Scientist: What about that threonine in a surface loop of Bacillota cytidine deaminase, where the nanobody's CDR1 and CDR2 meet? Here are the sequences, each numbered consecutively.

Target: MDREALIEAAKQAREKAYVPYSKFQVGAALLTTNGKVIQGCNVENASYGLTNCAERTALFKAISDGESTFAAMAVIGDTEEPISPCGACRQVMVELCPPDMPVILTNLKGDVTETTVKALLPGAFDKEDLAYDRTDQT

Starting nanobody: QVQLVESGGGLVQAGGSLRLSCAASGSGVRFLPMGWYRQAPGKQRDFLAVITTSGGTLYADSVKGRFTISRDNAKNTAYLQMNSLKVEDTAVYYCAALTDDRPRGYYWGQGTQVTVSS

Computed backbone of the complex, before any changes:
């Protein structure tokens, strides 16, 4: 498995998104430490608190299937810059993924940002930073 | 006690090659993904490559085509073959690994210096 194959898996997952409200499809692919690829797409709900991002869908599916250790993730959306995960997805990644796990963010134009879980939510375990972020919306 | 020990760093001219090794040891643990990162002075530690226990790999764009990660599961050793080295590759190179007893916490080696001269 190389990076392009993980991105392609995320792109295929994106096509299955349930997005009647935003029309904005996102796909994710999660590479487990034993080489499995778990795909996810965003699944919207009329209640915003029940909407599930592609990243969370892949992570929750992986956990439900008994996969608990992860080596990398790719996320793709139709954006001008490589897609930026929402705050809730960043928080779930911090919970379930190693802080230094690579996260590959991309768009349909082939632009790529390579980052890590902890870079996506700096100071994730600092209570004051988390409270401030919710006030200012990230 | 989990320990990762890098070796193979040194001084090399641009266009040259180096092979880094990372020997991982630890009683009663399995080493899951193993990876390589680097940190240049004043910069954040950058991801380079990761390899799973089944041999699946992921590379950063900056090194794809020039660097190759491999592993020997029997020896708990990961390798980074670095070809076509550039001055910009100058950094401390770190090995990283997850173990089955701490699946969220990377263990890190002490690092090995790679210096590429023009």
């Amino acid at each position: 498995m190389d990076r392009e194959a993980l991105i392609e898996a995320a792109k295929q997952a994106r096509e299955k998104a349930y997005v009647p409200y935003s029309k904005f499809q996102v796909g994710a692919a999660l590479l487990t430490t034993n080489g499995k690829v778990i795909q996810g797409c965003n699944v919207e709900n009329a209640s915003y608190g029940l909407t599930n991002c592609a990243e969370r869908t892949a992570l929750f599916k992986a956990i439900s299937d008994g996969e608990s250790t992860f080596a990398a993730m790719a996320v793709i959306g139709d954006t001008e810059e490589p897609i930026s995960p929402c705050g809730a997805c960043r928080q779930v990644m911090v919970e379930l993924c190693p802080p230094d796990m690579p996260v590959i963010l991309t768009n349909l134009k082939g632009d790529v940002t390579e980052t890590t879980v902890k870079a996506l939510l700096p100071g994730a375990f600092d209570k004051e930073d988390l409270a401030y972020d919710r006030t200012d919306q990230t | 006690q989990v320990q990762l020990v890098e070796s193979g760093g040194g001084l090399v001219q641009a266009g040259g090659s180096l092979r880094l090794s990372c020997a991982a040891s630890g009683s009663g643990v399995r080493f899951l993904p193993m990876g390589w990162y680097r940190q240049a002075p004043g910069k954040q530690r950058d991801f380079l490559a990761v390899i799973t226990t089944s041999g699946g790999t992921l590379y950063a764009d900056s090194v794809k085509g020039r660097f190759t990660i491999s592993r020997d599961n029997a020896k708990n050793t990961a390798y980074l073959q670095m070809n076509s080295l550039k001055v910009e590759d100058t950094a401390v190179y770190y090995c990283a690994a997850l173990t089955d007893d701490r699946p969220r916490g990377y263990y890190w080696g002490q690092g090995t210096q790679v210096t590429v001269s023009s």

Colleague: That is the target's Thr33, whose backbone hydrogen-bonds to binder Thr53. These structures are computed, so every effect on binding is a prediction.

Scientist: Is Tyr59Val + Leu98Phe likely to make the binder stickier?

Colleague: No, it is predicted to be less sticky. In CDR2, Tyr59 only grazes target Arg3 and Glu114, while CDR3's Leu98 rests against target Pro98. The variant has no reliable pose, so neither mutation can be singled out.

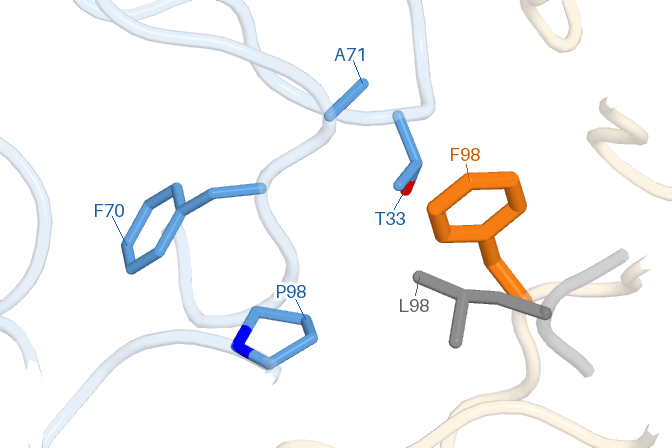
Leu98Phe near target Thr33 and Pro98, with the old side chain gray, the new one orange and target residues blue. The close-ups each come from a single predicted structure, whose polar contacts are dashed; the text follows the consensus of the predictions, so the two can differ.

Scientist: Should Leu32Gly + Leu98Thr be considered a gain-of-binding variant?

Colleague: Yes, a large predicted gain, making it the current lead. CDR1's Leu32 lies against target Thr33 and Thr69, whereas glycine just brushes Thr33. Binder Thr98 only skims target Thr69 and Pro98. Meanwhile, binder Pro103 gains a backbone hydrogen bond to target Thr69. Less bulk may let the loops settle, though the mutations share the credit.

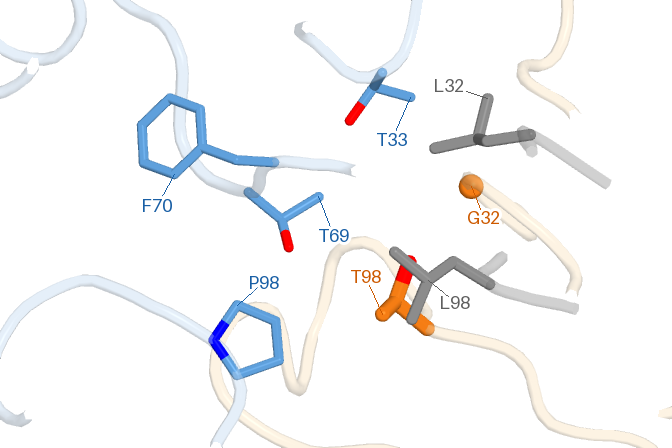
Leu32Gly + Leu98Thr beside target Thr33, Thr69 and Pro98.

Scientist: Would Arg102Asp + Gly105Ala, both in CDR3, strengthen the grip?

Colleague: No, the modelled grip is far weaker, with no dependable pose. Binder Arg102 forms a salt bridge with target Asp133, which aspartate could repel. Alanine might also constrain the loop where Gly105 skirts target Pro98 and Pro99.

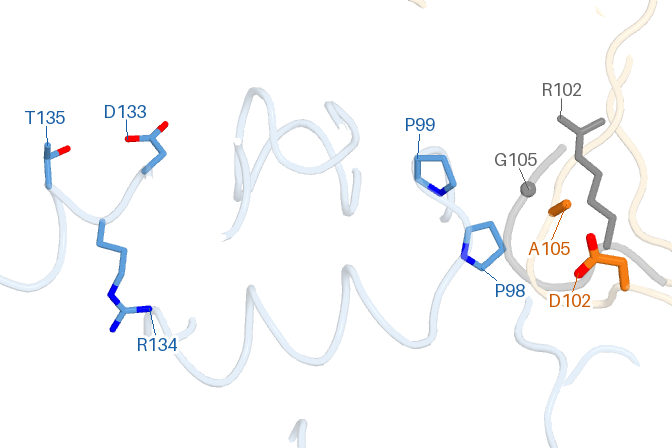
Arg102Asp + Gly105Ala near target Asp133, Pro98 and Pro99.

Scientist: How would you categorise Ser54Lys + Gly56Ser in CDR2?

Colleague: Affinity-enhancing, by prediction, so it becomes the current lead. Lysine trades serine's hydrogen bond to the backbone of target Asn34 for packing against that residue. Ser56 lightly touches target Gly35, besides the Met1 that glycine already reaches. These small shifts don't clearly explain the gain.

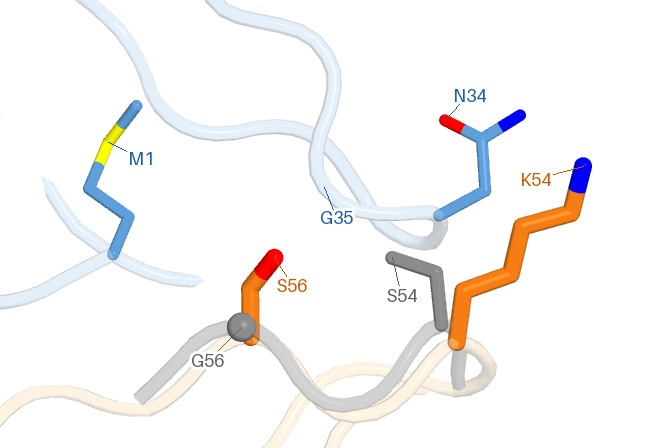
Ser54Lys + Gly56Ser beside target Met1, Asn34 and Gly35.

Scientist: What would you anticipate from Gly32Asn + Pro103Tyr?

Colleague: A steep predicted decline, without a trustworthy pose. Binder Gly32 sits by target Thr33, and CDR3's Pro103 nestles against target Ser68 and Thr69. Both mutations add bulk, and tyrosine removes proline's backbone restraint, so either could unsettle the fit.

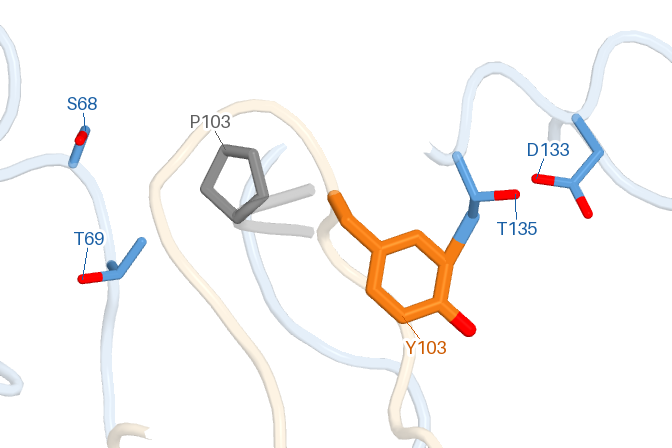
Pro103Tyr near target Ser68 and Thr69.

Scientist: Is Pro33Met + Tyr106Trp likely to be stickier?

Colleague: No, likely much less sticky in the model. CDR1's Met33 keeps proline's contacts with target Thr33 and Ala71. CDR3's Trp106 keeps tyrosine's with target Pro98 and Asp100, adding Met101. Binder Pro103 loses its hydrogen bond, but the contacts hardly explain so large a drop.

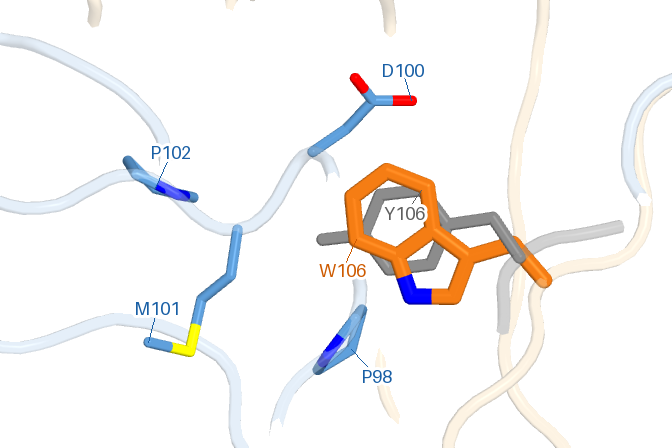
Tyr106Trp beside target Pro98, Asp100 and Met101.

Scientist: Does Gly32Phe + Thr98Met gain binding?

Colleague: No, it is predicted to lose heavily, and no convincing pose emerges. Large side chains replace small ones that barely reach target Thr33, Thr69 and Pro98. Since the original leucines also fare worse together, crowding is a reasonable inference.

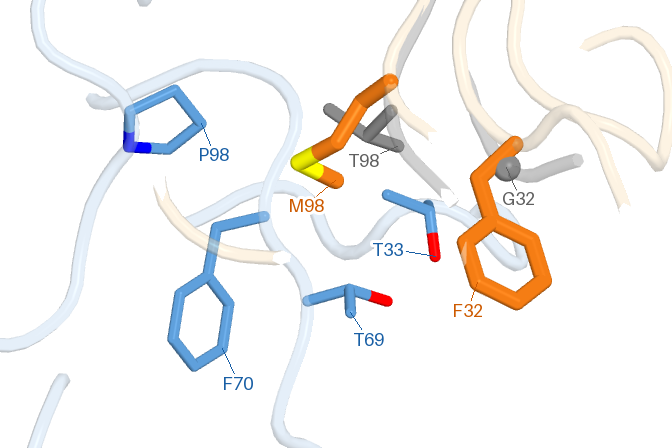
Gly32Phe + Thr98Met near target Thr33, Thr69 and Pro98.

Scientist: Would Val50Ile + Lys54Ser in CDR2 tighten the hold?

Colleague: Yes, the computed hold strengthens, and this is now the current lead. Valine scarcely reaches target Ala71, while the longer isoleucine packs against both Ala71 and Pro102, plausibly filling a hydrophobic gap. Restored Ser54 regains its backbone bond to target Asn34 and keeps the packing. Either may contribute.

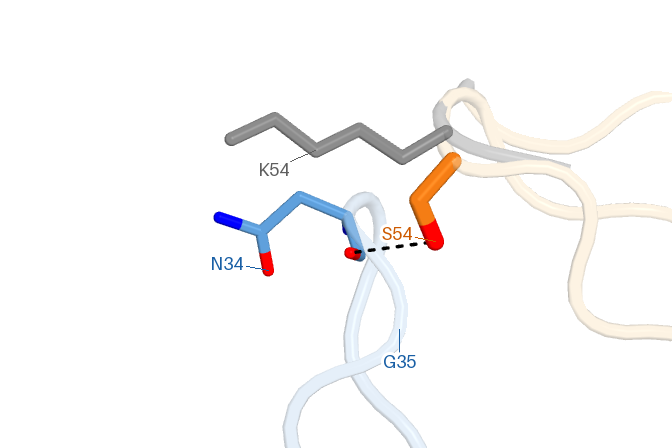
Lys54Ser beside target Asn34 and Gly35.

Scientist: Which category fits Leu58Gln + Gly105Tyr?

Colleague: Strongly affinity-reducing, as modelled, with the pose left uncertain. CDR2's Leu58 lies against target Arg3, Pro102 and Ile104, a largely greasy patch that may suit glutamine poorly. Tyrosine could also crowd target Pro98 and Pro99 where glycine fits.

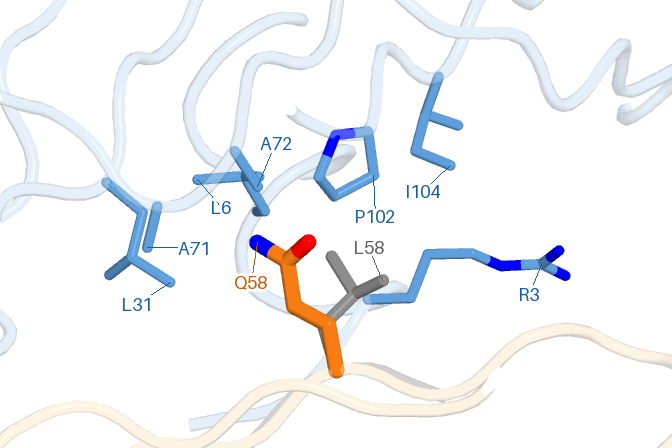
Leu58Gln, laid onto the earlier design's pose, near target Arg3, Pro102 and Ile104.

Scientist: What do you expect of Thr52Asp alone?

Colleague: A sharp decline in predicted binding, with no credible pose. This CDR2 threonine fits against target Leu31, Thr33 and Gly35. Aspartate would probably bury a charge there without a partner.

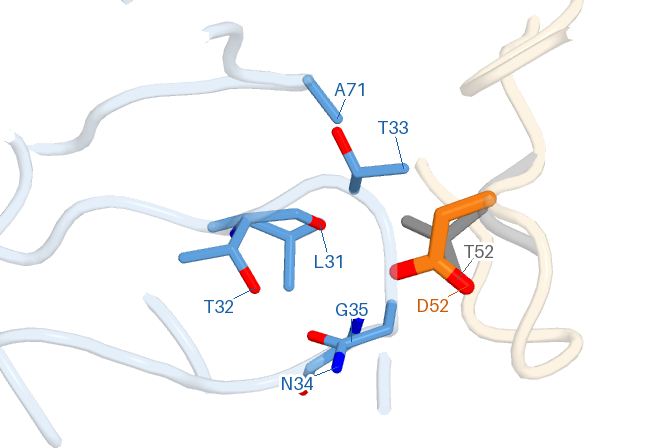
Thr52Asp, laid onto the earlier design's pose, near target Leu31, Thr33 and Gly35.

Scientist: Might Leu58Pro make the binder stickier?

Colleague: No, far less sticky by prediction, and the pose is unresolved. Proline lacks leucine's reach toward target Arg3, Pro102 and Ile104, and may distort the binder's strand. This time the loss traces to position 58 alone.

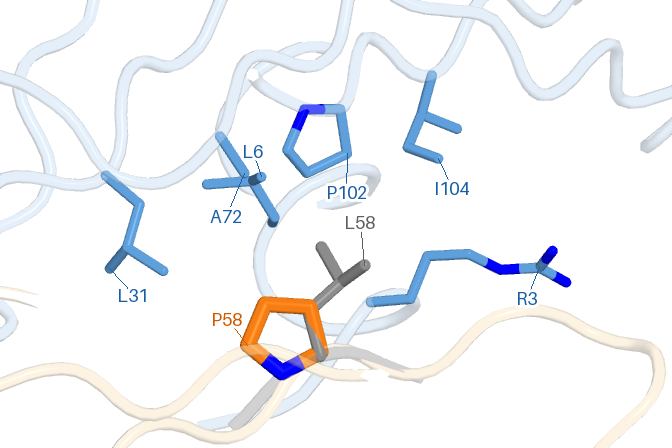
Leu58Pro, laid onto the earlier design's pose, near target Arg3, Pro102 and Ile104.

Scientist: Is Arg104Ile + Tyr106Leu, in CDR3, a gain-of-binding variant?

Colleague: No, it shows a large computed loss and no reliable pose. Binder Arg104 hydrogen-bonds to the backbone of target Glu95 and touches Leu96, while Tyr106 covers target Pro98 and Asp100. The replacements give up polar groups and an aromatic face, and either loss might matter.

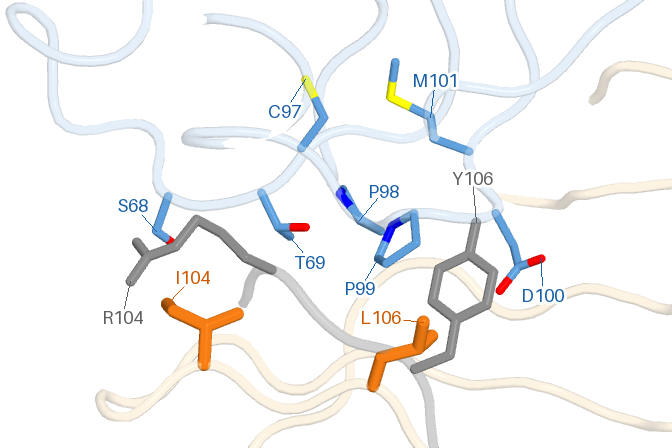
Arg104Ile + Tyr106Leu, laid onto the earlier design's pose, near target Pro98 and Asp100.

Scientist: Would Pro33Ser strengthen the grip?

Colleague: Yes, the predicted grip is stronger, giving a new current lead. Serine keeps contact with target Thr33 but lets go of Ala71. Binder Ser56 now meets target Leu31, Leu58 shifts from target Pro102 to Ala72, and binder Pro103 loses its bond to target Thr69. A more flexible CDR1 may allow better seating.

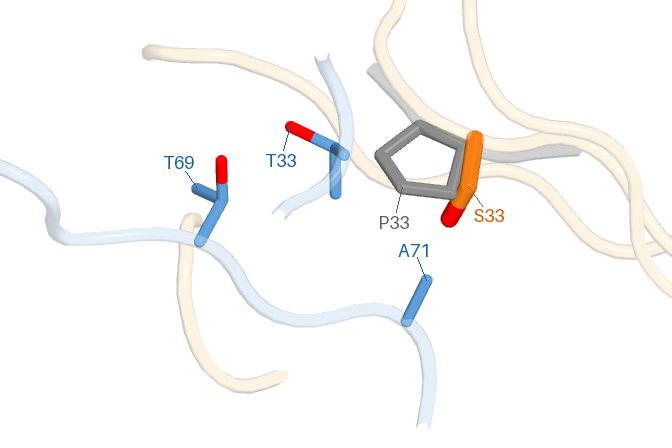
Pro33Ser beside target Thr33, Thr69 and Ala71.

Scientist: How would you classify Arg104Asp?

Colleague: Affinity-neutral in the predictions, so the current lead stands. Arginine now rests on target Glu95 and Leu96, close to the like-charged Lys127. Aspartate makes a salt bridge with that lysine but forfeits the packing, and binder Ser56 loses target Leu31. The effects may cancel.

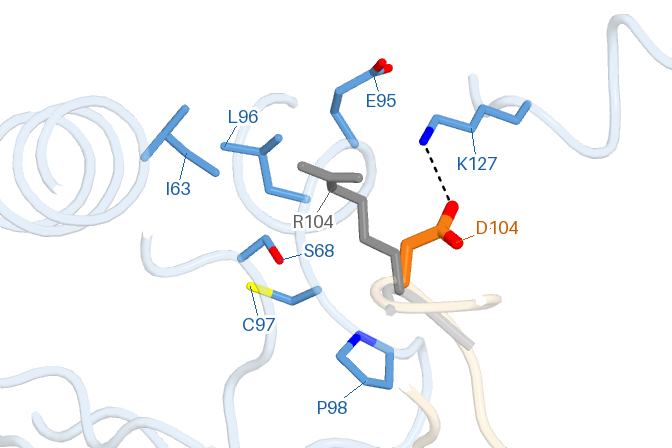
Arg104Asp near target Glu95, Leu96 and Lys127.

Scientist: And what would you anticipate from Ser56Asp?

Colleague: Essentially no predicted change, so serine stays. Aspartate keeps the contacts with target Met1 and Leu31 and adds a hydrogen bond to Met1's backbone, while binder Thr52 loses target Gly35. The new bond may merely repay the cost of stripping water from a charge.

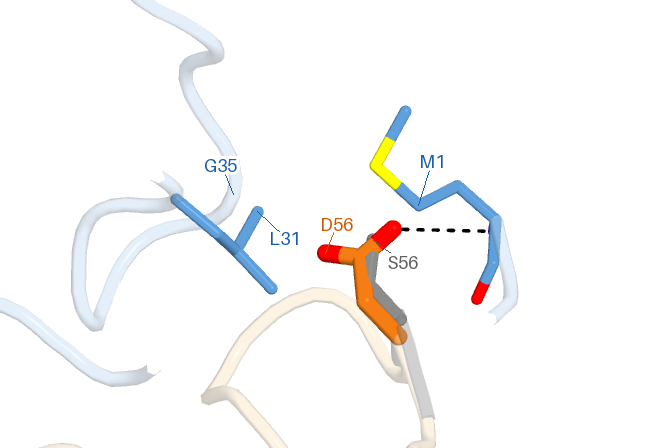
Ser56Asp beside target Met1, Leu31 and Gly35.

Scientist: Which design comes out best overall?

Colleague: The one carrying Leu32Gly + Pro33Ser + Val50Ile + Gly56Ser + Leu98Thr. It is predicted to bind far better than the start, with a confidently modelled interface.

Final nanobody: QVQLVESGGGLVQAGGSLRLSCAASGSGVRFGSMGWYRQAPGKQRDFLAIITTSGSTLYADSVKGRFTISRDNAKNTAYLQMNSLKVEDTAVYYCAATTDDRPRGYYWGQGTQVTVSS

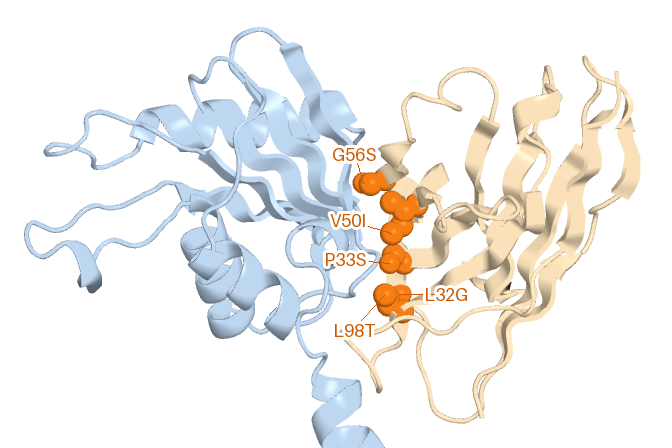
The final complex, with the target pale blue, the binder pale orange and side chains that differ from the start as orange spheres.

Scientist: So what does this target want from a binder?

Colleague: The predictions favor a close-fitting CDR2: uncharged Thr52 against the target's Thr33 loop, with Thr53, Ser54 and Thr57 bonding to the target's backbone. They favor hydrophobic Ile50 and Leu58 around target Ala71, Ala72 and Pro102, and small residues at binder positions 32, 33 and 98.

The lead also keeps Pro103, Gly105 and Tyr106 in CDR3, although these are only varied in pairs. Its framework Tyr37 and Trp108 meet target Asp100, while Asp61 and Lys64 form salt bridges with target Arg3 and Glu4, all unvaried. Binder positions 56 and 104 tolerate aspartate without predicted benefit. The models argue against aspartate at 52, proline at 58 and, less certainly, bulk at 32 and 98.